The target is UPF0178 protein BW247_00350, from bacteria.

Target sequence: MRIWVDADACPAPIKEILFRAAARTGVAVTLVANHPMRVPPAADVTLLQVAQGFDVADHEIVARLEPGDLVVTADIPLAAEVLDKGGLALNPRGERYAPDTIRARLGMRDFMETLRASGIHTGGPATMSASDRQAFANQLDRILTAHARGAG

Starting binder: SEAEKRRLIARLRKIIRGQARLMRESIPDLREADRVAAQIDNALEHADFAGLSIAQLKRLVRTGERVLKALRELHDAQKRAMGIKPPPQ

All structures here are computer models, and all effects on binding are predicted from them rather than measured.

## Round 1: I16M, I27M

Q: Binder Ile16, in helix 1, rests on target Phe111, while Ile27, in a binder loop, grazes target Arg105. Should I16M with I27M bind worse than the starting design?

A: No, it is predicted to bind better and becomes the baseline. Met16 keeps the Phe111 contact, and Met27 lies against target Thr101 and Arg105. Methionine's longer reach may help, though neither change is tested alone.

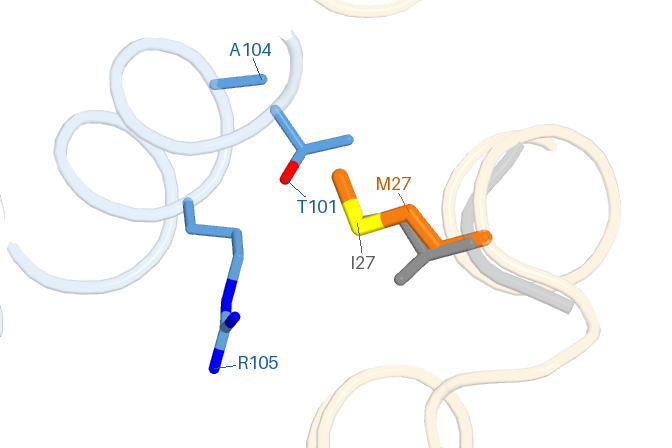
I27M near target Thr101, Ala104 and Arg105, with the old side chain gray, the new one orange and target residues blue. Only one of the repeated predictions is pictured each time, with dashes for its possible hydrogen bonds; some don't hold up in repeat predictions, and the text doesn't count them.

## Round 2: V67A

Q: Binder Val67, in helix 3, sits against target Gly107 and Met108. Does V67A weaken or strengthen the association?

A: It strengthens the predicted association and is carried forward. Ala67 keeps both contacts, binder Thr63 reaches target Phe111, and binder Ala70 and Leu71 reach target Ala104. A smaller side chain probably lets helix 3 settle closer.

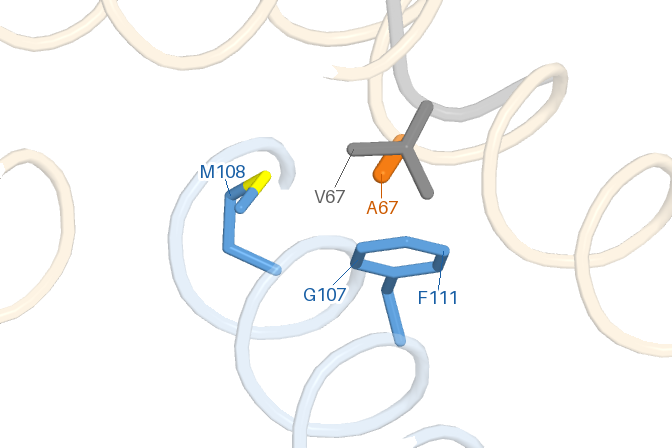
V67A beside target Gly107, Met108 and Phe111.

## Round 3: M16I, Q39A

Q: Binder Met16 touches target Phe111. Gln39, in binder helix 2, contacts target Met112 and Thr122, hydrogen-bonding to the latter's backbone. Does M16I with Q39A strengthen, weaken or preserve binding?

A: It preserves predicted binding, so the baseline stays. Ile16 still meets Phe111, while Ala39 only brushes its neighbors. The glutamine's hydrogen bond seems dispensable, perhaps offset by a new one between binder Thr63 and target Thr114.

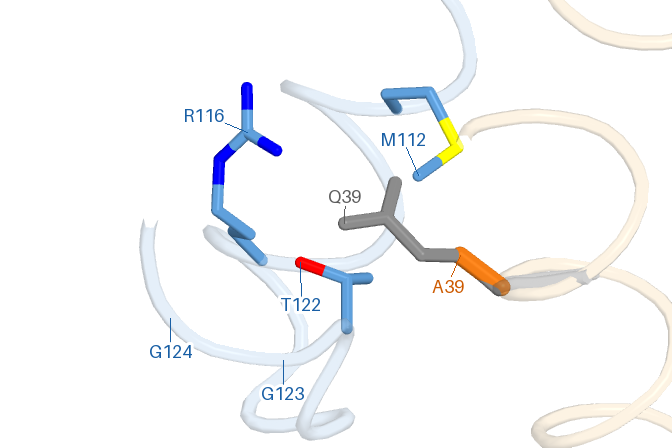
Q39A near target Met112, Arg116 and Thr122.

## Round 4: M23R

Q: Binder Met23, in helix 1, leans on target Met108. What is the expected outcome of M23R?

A: Binding is predicted to suffer, so Met23 stays. Arg23 gives up that contact and sits near target Arg105, which binder Met27 no longer covers. Trading nonpolar packing for repulsion between positive charges is the likely cost.

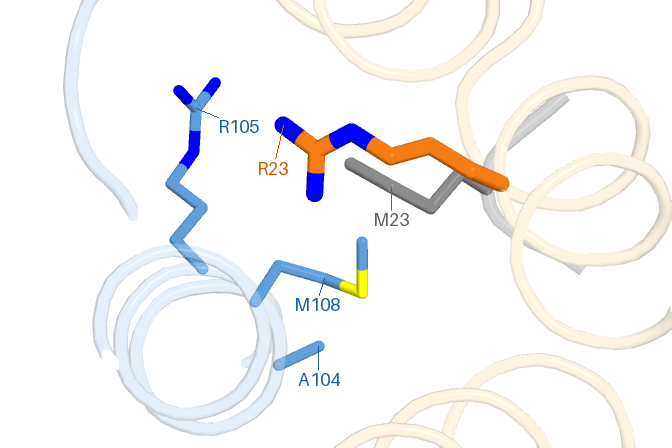
M23R near target Ala104, Arg105 and Met108.

## Round 5: R31K, D34H, A70S

Q: In binder helix 2, Arg31 forms salt bridges with target Glu95 and Asp132 and backbone hydrogen bonds with Arg93 and Glu95. Binder Asp34 has no steady contact, and binder Ala70 touches target Ala104. Would R31K, D34H and A70S together help engagement?

A: Yes, they are expected to help, and all three join the baseline. Lys31 keeps only the backbone bond to Glu95, His34 makes no lasting contact, and Ser70 stays on Ala104. These contacts do not explain the gain.

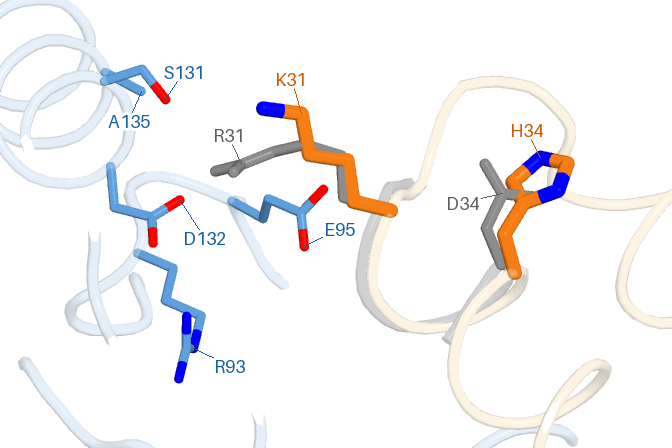
R31K and D34H with target Arg93, Glu95 and Asp132.

## Round 6: E32V, S70D

Q: Binder Glu32 forms a salt bridge with target Arg105 and a backbone hydrogen bond with the like-charged target Glu95. Binder Ser70 touches target Ala104. Good or bad for binding: E32V with S70D?

A: Bad, by prediction, and neither is kept. Val32 rests against Glu95, and Asp70 adds a salt bridge to target Arg103. That apparently cannot replace the Arg105 bridge and the lost backbone bonds from binder positions 31 and 32, although either change could be responsible.

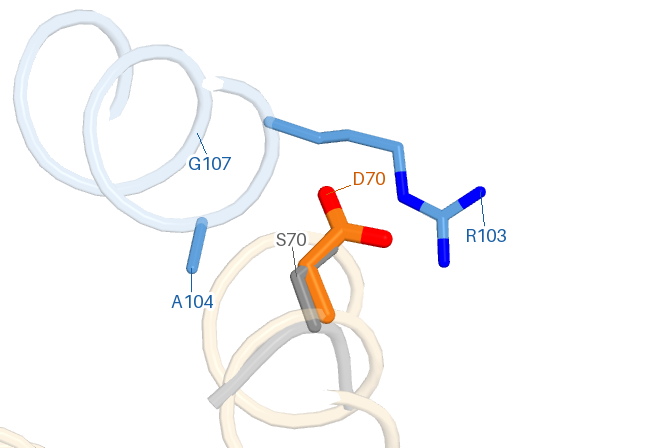
S70D near target Arg103, Ala104 and Gly107.

## Round 7: A67D

Q: Binder Ala67 nestles against target Gly107 and Met108. Should A67D bind worse than the baseline?

A: Yes, modelled binding is worse, so Ala67 remains. Asp67 keeps both contacts and hydrogen-bonds to the Met108 backbone, but binder Gln19 and Ile40 lose Met108. Burying a charge in this tight spot probably costs more than the bond returns.

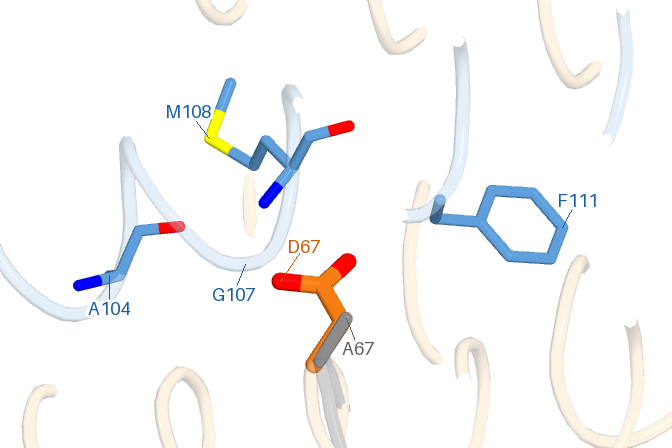
A67D among target Ala104, Gly107, Met108 and Phe111.

## Round 8: L60F, T63I, L74F

Q: Along binder helix 3, Leu60 touches target Phe111, Thr114 and Leu115, Thr63 touches target Phe111, and Leu74 touches target Thr101 and Ala104. Do L60F, T63I and L74F weaken or strengthen the association?

A: They weaken it in the model and are dropped. Phe60 shifts from Phe111 toward target Ser118 and Ile120, Ile63 adds Thr114, and Phe74 trades Ala104 for target Asp100. Binder helix 2 loses contacts with target Phe111 and Met112, suggesting that the added bulk disturbs the fit.

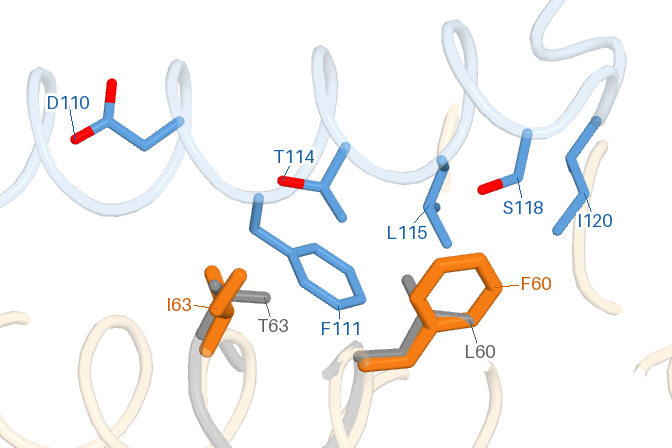
L60F and T63I near target Phe111, Thr114, Leu115, Ser118 and Ile120.

## Round 9: K31R, S70A, R72K

Q: Binder Lys31 bonds through its backbone to target Glu95, Ser70 touches target Ala104, and binder Arg72 has no steady partner. Do K31R, S70A and R72K strengthen, weaken or preserve binding?

A: They preserve it, by this prediction, and the baseline holds. Arg31 regains its salt bridges, Ala70 touches Ala104, and Lys72 stays unengaged. The bridges seem to add little, perhaps because water competes for those charges.

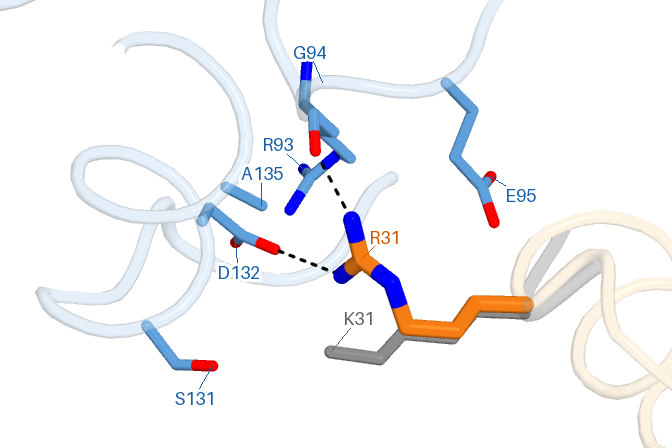
K31R near target Arg93, Glu95 and Asp132.

## Round 10: S70V

Q: Binder Ser70, in helix 3, lies on target Ala104. What outcome is expected for S70V?

A: Predicted binding is comparable, and Ser70 stays. Val70 touches target Arg103 as well as Ala104, while binder Leu74 loses Ala104. The gain and loss may cancel.

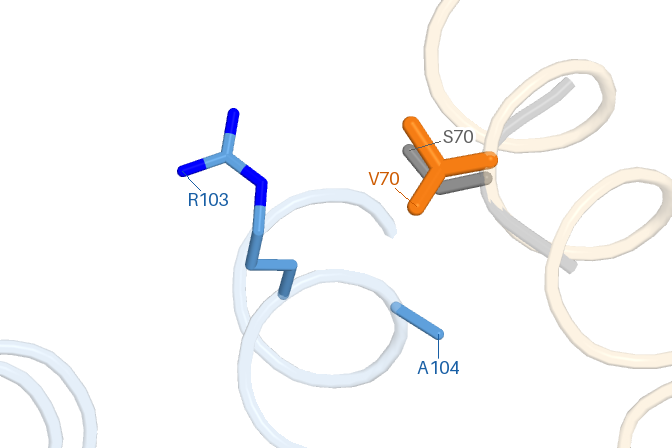
S70V beside target Arg103 and Ala104.

## Round 11: M16E, L71V

Q: Binder Met16 covers target Phe111, and binder Leu71 covers target Ala104 and Met108. Would M16E with L71V help engagement?

A: No, the pair is predicted to hinder it greatly and is discarded. Glu16 has no steady contact, Val71 scarcely reaches its partners, and binder Gln19 loses Phe111. Both the charge and the shorter side chain plausibly leave the target's nonpolar face poorly covered.

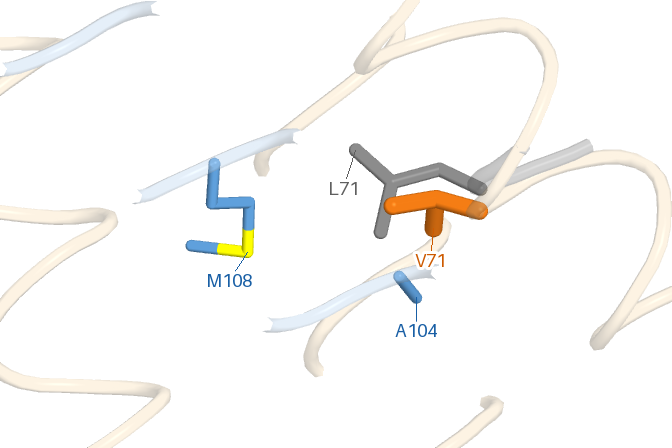
L71V near target Ala104 and Met108.

## Round 12: D29P, K31R, S70A

Q: Asp29, in a binder loop, skims target Glu95, to which binder Lys31 makes its backbone bond. Binder Ser70 touches target Ala104. Good or bad for binding: D29P, K31R and S70A?

A: Bad, as computed, so the baseline stands. Pro29 has no steady contact, Arg31 bridges to target Asp132, and Ala70 keeps Ala104, while binder Leu30 loses target Arg105. Since K31R and S70A are tolerated in round 9, proline is the likelier cause, perhaps by constraining the loop.

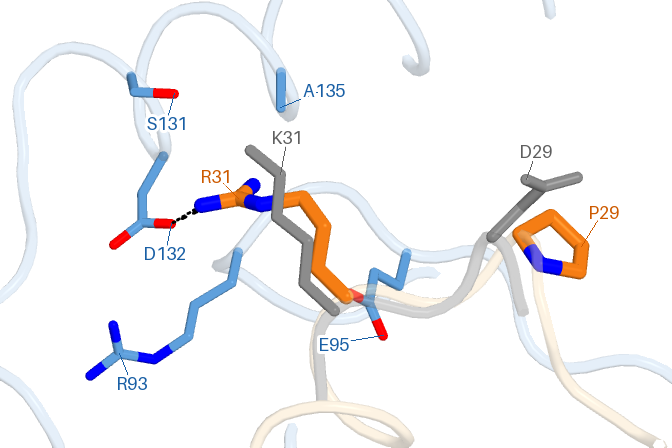
K31R and D29P with target Arg93, Glu95 and Asp132.

## Round 13: S70A, H75K

Q: In binder helix 3, Ser70 meets target Ala104 and His75 has no regular contact. Should S70A with H75K bind worse than the baseline?

A: No, it is predicted to bind about the same, and the baseline is unchanged. Ala70 touches target Arg103 and Ala104, while Lys75 finds no partner. The serine hydroxyl appears unnecessary.

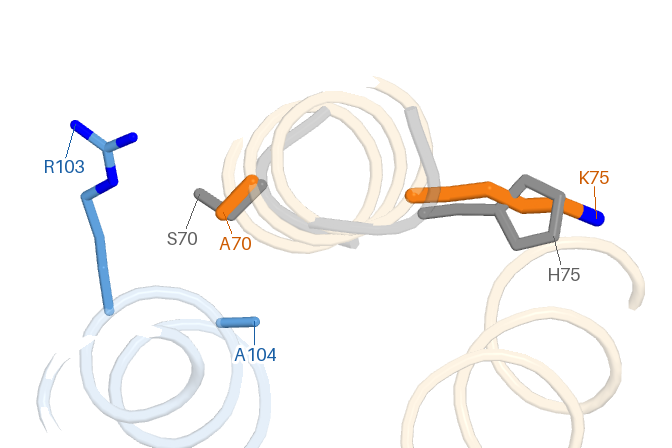
S70A and H75K with target Arg103 and Ala104.

## Round 14: M27Q, G64N

Q: Binder Met27 lies across target Thr101 and Arg105, and Gly64, in binder helix 3, just reaches target Phe111. Does M27Q with G64N weaken or strengthen the association?

A: It sharply weakens the predicted association and is not kept. The model cannot place this binder reliably, so its contacts are unknown. Glutamine may pack less well than methionine, or asparagine may crowd Phe111, but both ideas are conjecture.

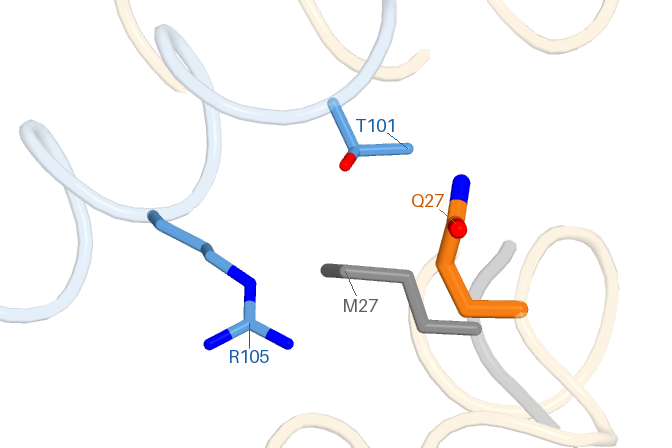
M27Q with target Thr101 and Arg105.

## Round 15: M23Y, A67W, S70E

Q: Binder Met23 touches target Met108, Ala67 touches target Gly107 and Met108, and Ser70 touches target Ala104. Do M23Y, A67W and S70E strengthen, weaken or preserve binding?

A: They weaken it, by this prediction, and are set aside. Tyr23 and Trp67 both spread over Ala104 and Met108, and Glu70 bridges to target Arg103. Binder Leu71 loses both Ala104 and Met108, so the large rings may displace existing packing.

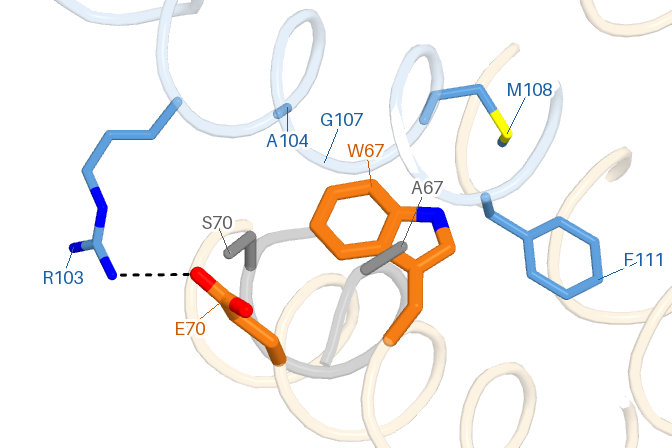
A67W and S70E near target Arg103, Ala104, Gly107, Met108 and Phe111.

## Round 16: K31Y, F49W

Q: Binder Lys31 has its backbone bond to target Glu95, and Phe49, in a binder loop, rests on target Ile120. What outcome is expected for K31Y with F49W?

A: Predicted binding is impaired, and neither is adopted. Tyr31 keeps the bond, and Trp49 touches target Leu115 as well as Ile120. The contacts offer no clear reason for the decline.

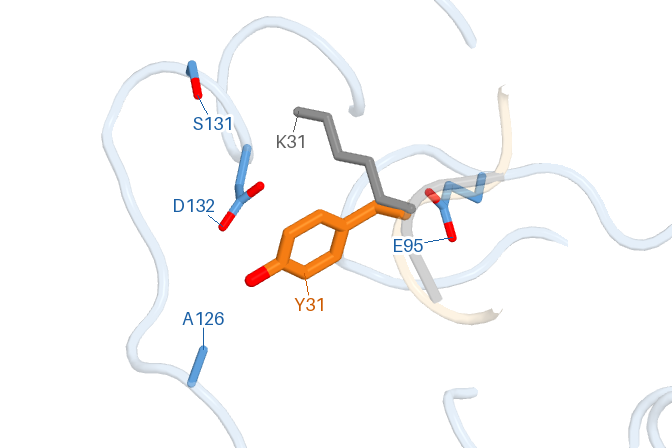
K31Y near target Glu95, Ala126, Ser131 and Asp132.

## The resulting design

The best design is the round 5 baseline, carrying I16M, I27M, R31K, D34H, V67A and A70S. It is predicted to bind far better than the start, and its interface is modelled with confidence.

Final binder: SEAEKRRLIARLRKIMRGQARLMRESMPDLKEAHRVAAQIDNALEHADFAGLSIAQLKRLVRTGERALKSLRELHDAQKRAMGIKPPPQ

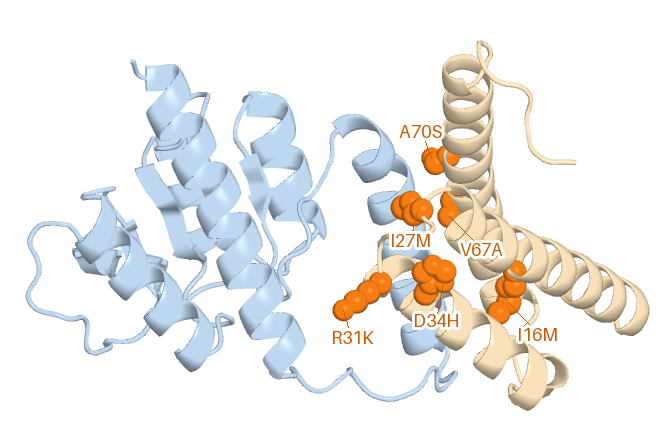
The final complex, with the target pale blue, the binder pale orange and side chains that differ from the start as orange spheres.

## What this target wants

The predictions favor nonpolar cover for the target helix bearing Ala104, Met108, Phe111, Met112 and Leu115. Binder Met16, Met23, Ile40, Leu60 and Leu71 supply much of it, and isoleucine also seems acceptable at position 16. Opposite target Gly107, a small alanine is the best residue tried at binder position 67.

Around target Arg105, the favored designs have flexible Met27 and acidic Glu32, with backbone bonds from binder positions 31 and 32 to target Glu95. Binder position 31 accepts lysine or arginine, and position 70 accepts serine, alanine or valine.

The predictions disfavor arginine at binder position 23 and aspartate at 67. Combined changes also argue against charge at 16, a shorter side chain at 71, proline at 29, polar amides at 27 and 64, and large rings along helix 3. Extra salt bridges or contacts do not by themselves improve predicted binding.